User: The target is a DUF3127 domain-containing protein.

Target sequence: MDLVLNCKVKKVGQLQTGTSKAGNPWQKRNLLVEEIGSMYAKEVYFYVMGNLCDLQLKEGDTITAHLEIRAREYQGKYYNEVGCFKIDMPQLAQAPAPAPSPAPAQPERRDDLPF

Starting nanobody, numbered sequentially: QVQLQESGGGLVEAGGSLRLSCLGSGLTYGFFLMGWFRQAPGKEREFVASIYRYGDSTNYADSVKGRFTISRDNAKNTVYLQMSSLKPEDTAVYYCAGDKDIYSSVWGQGTQVTVSS

Folding the sequences together gives this model.
Amino acid sequence: MDLVLNCKVKKVGQLQTGTSKAGNPWQKRNLLVEEIGSMYAKEVYFYVMGNLCDLQLKEGDTITAHLEIRAREYQGKYYNEVGCFKIDMPQLAQAPAPAPSPAPAQPERRDDLPF
Amino acid sequence: QVQLQESGGGLVEAGGSLRLSCLGSGLTYGFFLMGWFRQAPGKEREFVASIYRYGDSTNYADSVKGRFTISRDNAKNTVYLQMSSLKPEDTAVYYCAGDKDIYSSVWGQGTQVTVSS
């Protein structure tokens, strides 16, 4: 299940580091984001791990987050975990910041349609 | 039931190569981290390498950097350790371990690697 969220970064959590019970080193960072394109935009909270923690995200950055939701049991109760395994930053990955107003200011959906 | 099984160990001459495999069953997508550890006779178990569930974020012990490469194939539920430029001090039982979270881990039974000089 791959959930894709176009969102704006609202808060970048502090880097958390540690060693798992097995002894594997880990790093984690929580992100608070706000969805883009919704009349009543919702906030979403998820984490990134590993090298995704090293993306120098800032409040206001626009990203496409690829999320995975899975159940986690703790002390006999179930919780949903929301983890992010991939982040796309088209503005940073593709072009310098002053991306010329692309000639087509079109709905993004049109670019994704198979026509 | 979650299980991990190592394979690929054996006897190899110094300077040689081996590839270890860790096959997971029962719970593949629940592991945040998969790692390799080793224990030589009379020594404590030590970390060797780990890989995050998603992609190319890896960690290595200093003693194996540049010689060992960890990788994964999610379609086969398998994590690999490619060992190269092996030295006699790499002789150990190698264990695979998966972390379901930072508090819960599953261990394999181990595979022997012996490097002759």

Advisor: All structures and outcomes here are computed predictions, not measurements.

User: The first round gives the binder methionine in place of Tyr54 (CDR2) and glutamate in place of Tyr103 (CDR3). Does this sacrifice binding strength?

Advisor: No, predicted strength is about the same. Met54 loses tyrosine's hydrogen bond to target Glu68 but keeps Phe85 and reaches Tyr47, perhaps an even trade. Position 103 only grazes target Lys21 either way. The starting design remains the current lead.

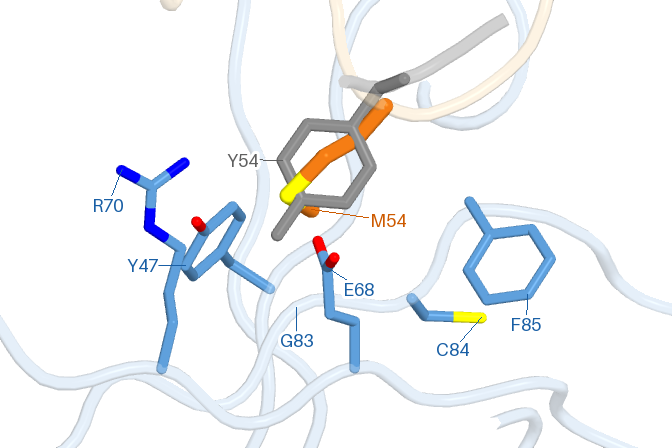
Methionine (orange) in place of Tyr54 (gray), near target Tyr47, Glu68 and Phe85 (blue). Throughout, dashed lines are the polar contacts of just the one model drawn; a bond that most other predictions lack is treated as absent in the text.

User: Could asparagine in place of Tyr54, with glycine in place of Ala97 (CDR3), boost binding?

Advisor: No, predicted binding falls, and no reliable pose emerges. Asparagine may be too small and polar to cover target Phe85, though Ala97, which skimmed target Ala22 and Asn24, changes too.

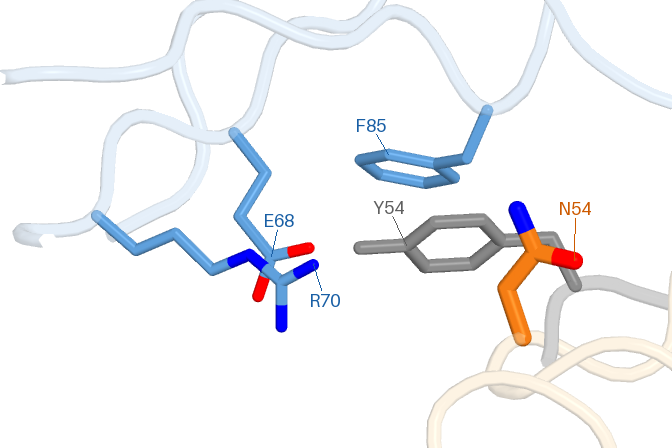
Asparagine in place of Tyr54, near target Glu68 and Phe85.

User: Summarise the consequence of leucine in place of Tyr54, proline in place of Ile102 (CDR3) and aspartate in place of Tyr103.

Advisor: Enhanced predicted binding. Leu54 gives up the hydrogen bond but nestles against target Tyr47, Glu68, Gly83, Cys84 and Phe85. Pro102 keeps the backbone bond to target Lys21 and the Trp26 contact, adding Phe115. Asp103 stays peripheral. Better hydrophobic fit may explain the gain, and all three edits enter the current lead.

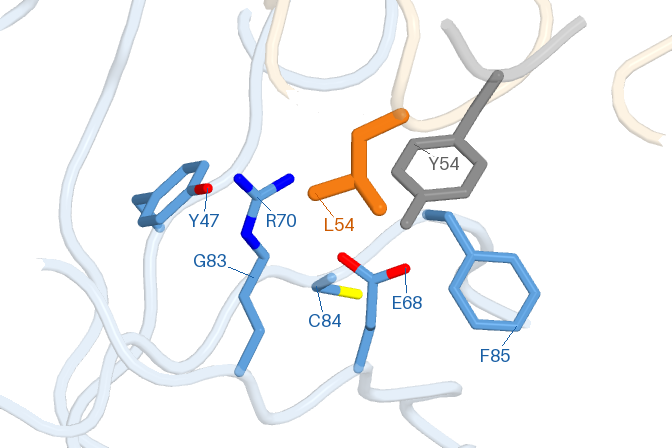
Leucine in place of Tyr54, near target Tyr47, Cys84 and Phe85.

User: Could glutamine in place of Leu33 (CDR1), with glycine in place of Leu54, cost the binder some grip?

Advisor: Yes, the modelled grip loosens greatly. Gln33 hydrogen-bonds to the target backbone at Asn24 and Pro25 but leaves Trp26, while Gly54 hardly reaches Phe85. The new bonds apparently cannot repay the loss of two greasy side chains.

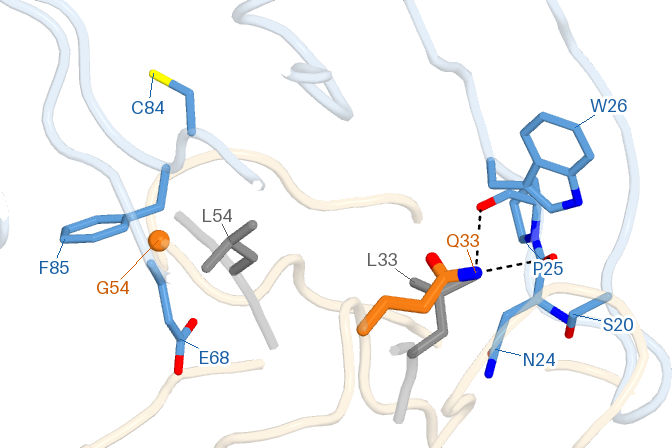
Glutamine in place of Leu33 and glycine in place of Leu54, near target Asn24, Trp26 and Phe85.

User: Which way does binding move with isoleucine in place of Leu33, leucine in place of Tyr52 (CDR2) and tyrosine in place of Leu54?

Advisor: Downward, in the prediction. Ile33 keeps leucine's contacts. Tyr52 lay against target Trp26, Met49 and Gly50 and hydrogen-bonded to the Gln27 backbone; Leu52 retains only Met49. Tyr54 covers just target Glu68 and Phe85, so either CDR2 edit could be responsible.

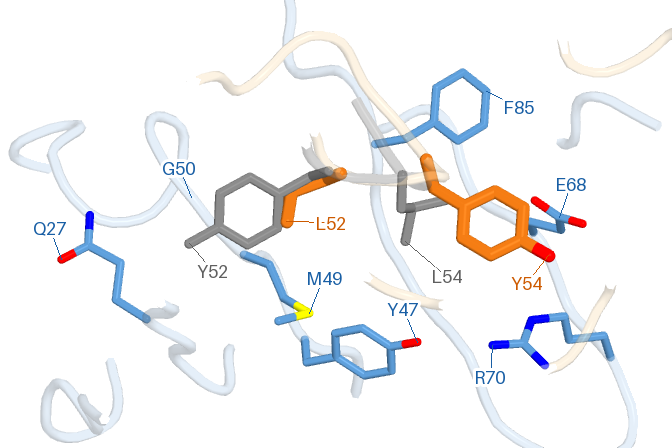
Tyrosine in place of Leu54 and leucine in place of Tyr52, near target Gln27, Met49 and Phe85.

User: Tell me if binding is compromised by asparagine in place of Tyr29 (CDR1), leucine in place of Ser50 (CDR2) and phenylalanine in place of Pro102.

Advisor: Yes, predicted binding is compromised. Position 29 swaps a hydrogen bond to target Glu68 for a backbone bond to Arg70. Leu50 adds target Pro25, but binder Asn59 loses it. Phe102 loses target Phe115. No single culprit stands out.

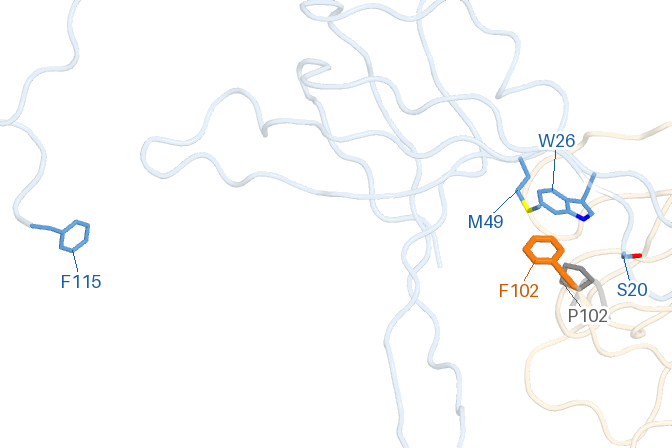
Phenylalanine in place of Pro102, near target Trp26 and Phe115.

User: Does histidine in place of Tyr52, with methionine in place of Leu54, sacrifice strength?

Advisor: Yes, predicted strength drops sharply, with no dependable pose. Methionine was tolerated earlier, so suspicion falls on histidine, probably too short to reproduce tyrosine's bond to target Gln27.

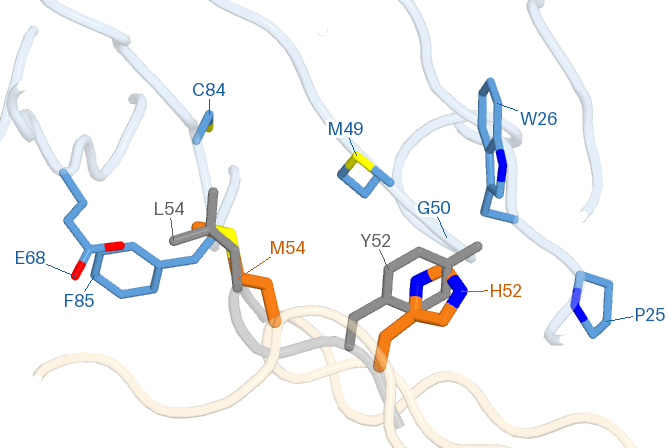
Methionine in place of Leu54 and histidine in place of Tyr52, near target Trp26, Met49 and Phe85.

User: Could leucine in place of Arg53 (CDR2), with threonine in place of Asp99 (CDR3), boost binding?

Advisor: No, computed binding is far weaker and the pose uncertain. Arg53 formed a salt bridge with target Glu68, despite the like-charged Arg70 nearby. Asp99 hydrogen-bonded to target Ser20 and Asn24. Either could be an anchor.

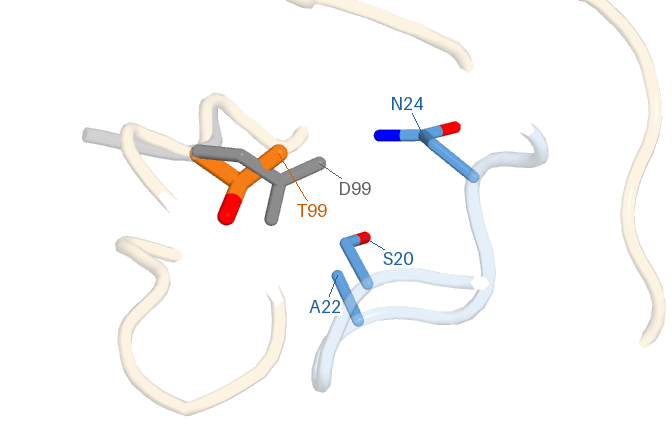
Threonine in place of Asp99, overlaid on the earlier pose, near target Ser20 and Asn24.

User: Summarise the effect of glutamine in place of Leu54 and leucine in place of Pro102.

Advisor: Reduced predicted binding. Polar Gln54 keeps only target Phe85, and Leu102 trades target Phe115 for Ser20. Both edits shed hydrophobic contact, a plausible cause.

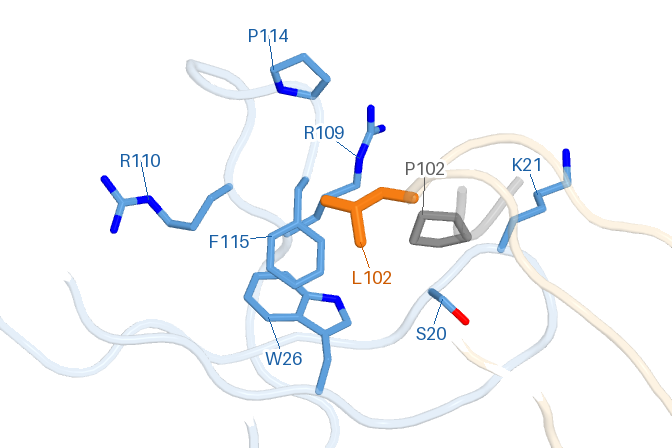
Leucine in place of Pro102, near target Ser20, Trp26 and Phe115.

User: Could glycine in place of both Asp56 and Ser57 (CDR2) cost some grip?

Advisor: No, the predicted grip tightens. Asp56 had no lasting contact, whereas Gly56 bonds backbone to backbone with target Asn51, in a helix. Gly57 gives up serine's bond to that residue. Glycine's flexibility may let the loop settle better. Both edits join the current lead.

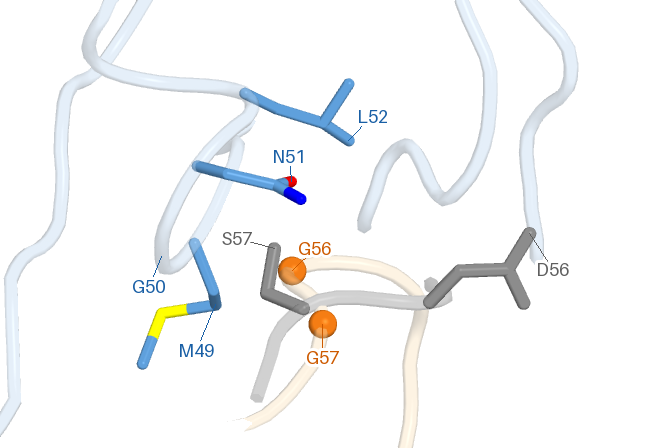
Glycine in place of Asp56 and Ser57, near target Gly50 and Asn51.

User: Which way does binding move with aspartate in place of Tyr29 and proline in place of Phe32 (CDR1)?

Advisor: Upward, as modelled. Asp29 forms a salt bridge with target Arg70, where tyrosine offered a backbone bond. Pro32 leaves target Trp26 and Met49 but keeps Phe115, which binder Leu33 now touches too. Charge pairing may help, though neither edit is tested alone. Both enter the current lead.

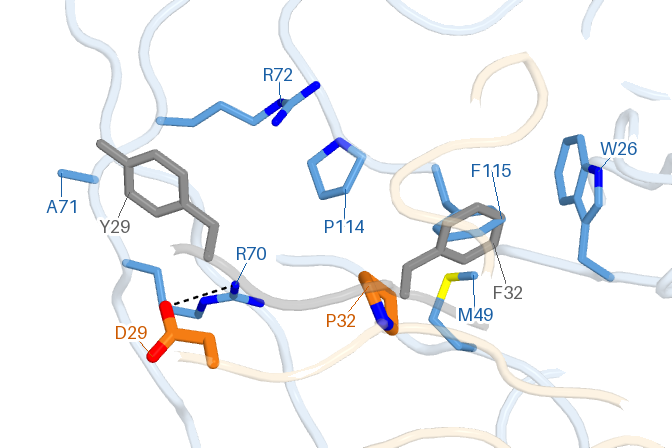
Proline in place of Phe32 and aspartate in place of Tyr29, near target Arg70 and Phe115.

User: Tell me if phenylalanine in place of Leu33, with glycine in place of Ser105 (CDR3), compromises binding.

Advisor: Yes, severely in the prediction, leaving no trustworthy pose. A ring may crowd leucine's spot by target Asn24 and Phe115, and glycine lacks the hydroxyl that bonded to the target's Ala22 backbone.

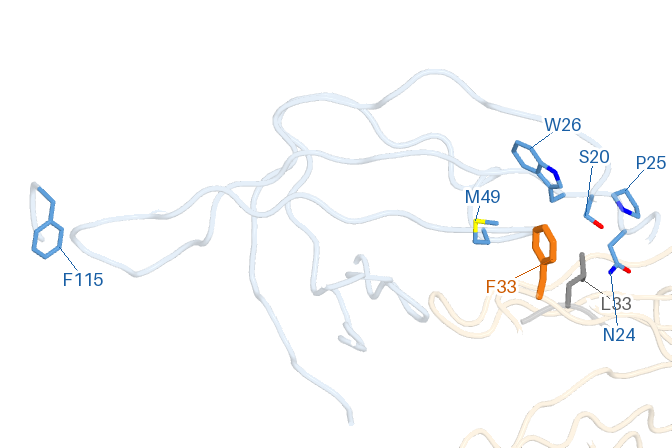
Phenylalanine in place of Leu33, near target Asn24 and Phe115.

User: Is strength sacrificed with asparagine in place of Asp29, glutamate in place of Gly55 (CDR2) and tryptophan in place of Asp101 (CDR3)?

Advisor: Yes, a great deal of predicted strength. Glu55 gains bonds to the target backbone at Phe85 and Ile87, and Trp101 moves from target Pro114 to Trp26 and Met49. But Asn29 loses the salt bridge and binder Pro102 its bond to target Lys21, losses that seemingly outweigh the gains.

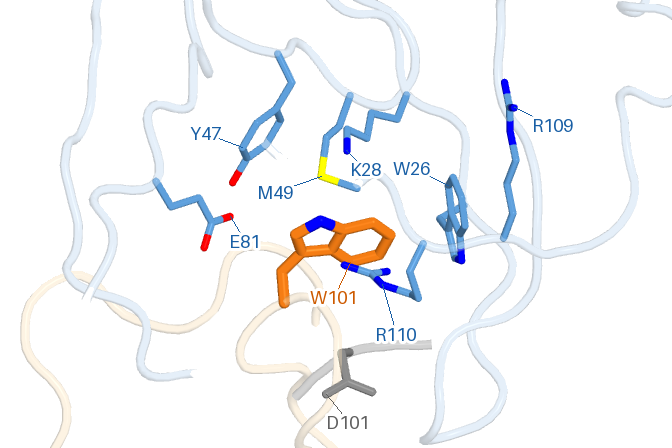
Tryptophan in place of Asp101, near target Trp26 and Met49.

User: Could threonine in place of Ser50, glycine in place of Asp99 and threonine in place of Asp101 boost binding?

Advisor: No, predicted binding falls steeply, without a credible pose. Ser50 touched target Asn24, and Asp101 touched Pro114. Glycine cannot make Asp99's side-chain bonds, which again suggests, without proving, that they matter.

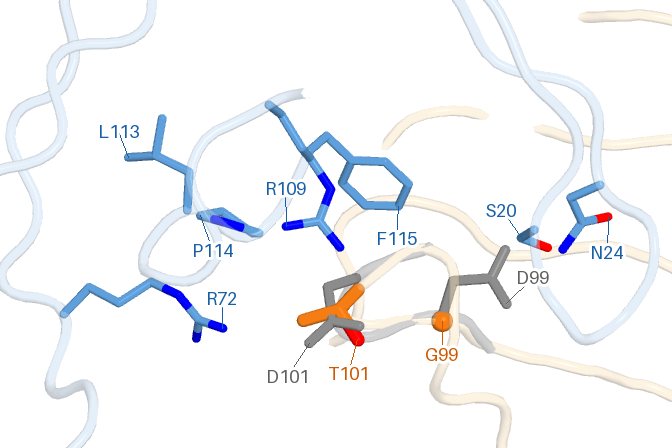
Threonine in place of Asp101 and glycine in place of Asp99, overlaid on the earlier pose, near target Ser20, Asn24 and Pro114.

User: Summarise the effect of asparagine in place of Asp29 and tyrosine in place of Gly56.

Advisor: Greatly reduced predicted binding. Tyr56 keeps the bond to target Asn51 and adds contacts including Met49, Leu52 and Phe85. Yet Asn29 lets go of target Arg70, and binder Pro32 and Leu33 lose target Phe115. The missing charge is again a suspect.

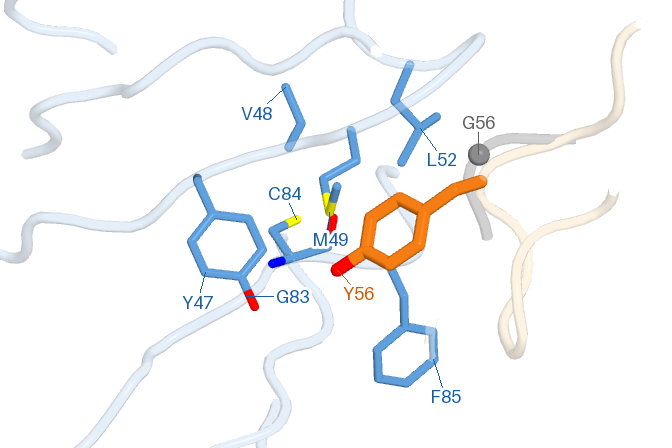
Tyrosine in place of Gly56, near target Met49, Leu52 and Phe85.

User: Could glutamine in place of Pro102, with tryptophan in place of Ser105, cost some grip?

Advisor: Yes, the computed grip loosens greatly, and the binder shifts. Gln102 abandons target Lys21, Trp26 and Phe115 for Arg72. Trp105 lies against target Ser20, Ala22 and Asn24 without serine's hydrogen bond. Its bulk may drive the shift, which also breaks binder Asp29's salt bridge.

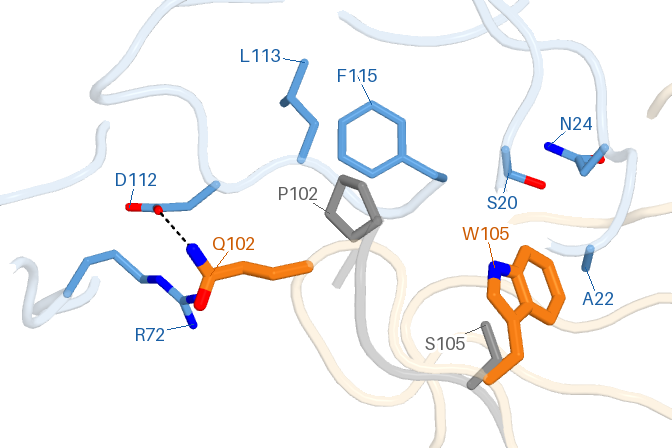
Glutamine in place of Pro102 and tryptophan in place of Ser105, with the old binder overlaid on the new pose, near target Ala22 and Arg72.

User: Which design is best overall?

Advisor: The current lead, carrying Asp29, Pro32, Leu54, Gly56, Gly57, Pro102 and Asp103. It has a confident modelled interface and is predicted to bind far better than the start.

Final sequence: QVQLQESGGGLVEAGGSLRLSCLGSGLTDGFPLMGWFRQAPGKEREFVASIYRLGGGTNYADSVKGRFTISRDNAKNTVYLQMSSLKPEDTAVYYCAGDKDPDSSVWGQGTQVTVSS

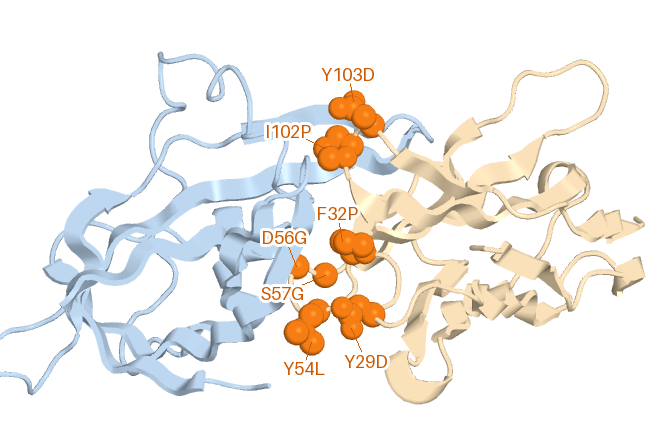
The final complex, target pale blue and binder pale orange, with changed side chains as orange spheres.

User: What does this target want from a binder?

Advisor: Edits came in groups, so individual preferences are inferred. Around the target's Ser20 to Pro25 turn, the predictions favor hydrogen bonds from binder Asp99, Ser105 and the Pro102 backbone, a small Ser50, and framework cover from Phe37, Phe47 and Trp107.

They favor complementary charges, with binder Asp29 facing target Arg70 and binder Arg53 facing target Glu68. Compact hydrophobic side chains suit the target's aromatic rings: binder Leu54 against Phe85, and binder Pro32, Leu33 and Pro102 against Phe115. Binder Tyr52 supplies a ring and a bond to target Gln27, while glycines at 56 and 57 suit the approach to target Asn51.

The predictions argue against neutralising binder Asp29 or Asp99, replacing Tyr52, putting glycine or an amide at 54, and adding bulky rings at 33, 56, 101, 102 or 105, even where they bring new contacts.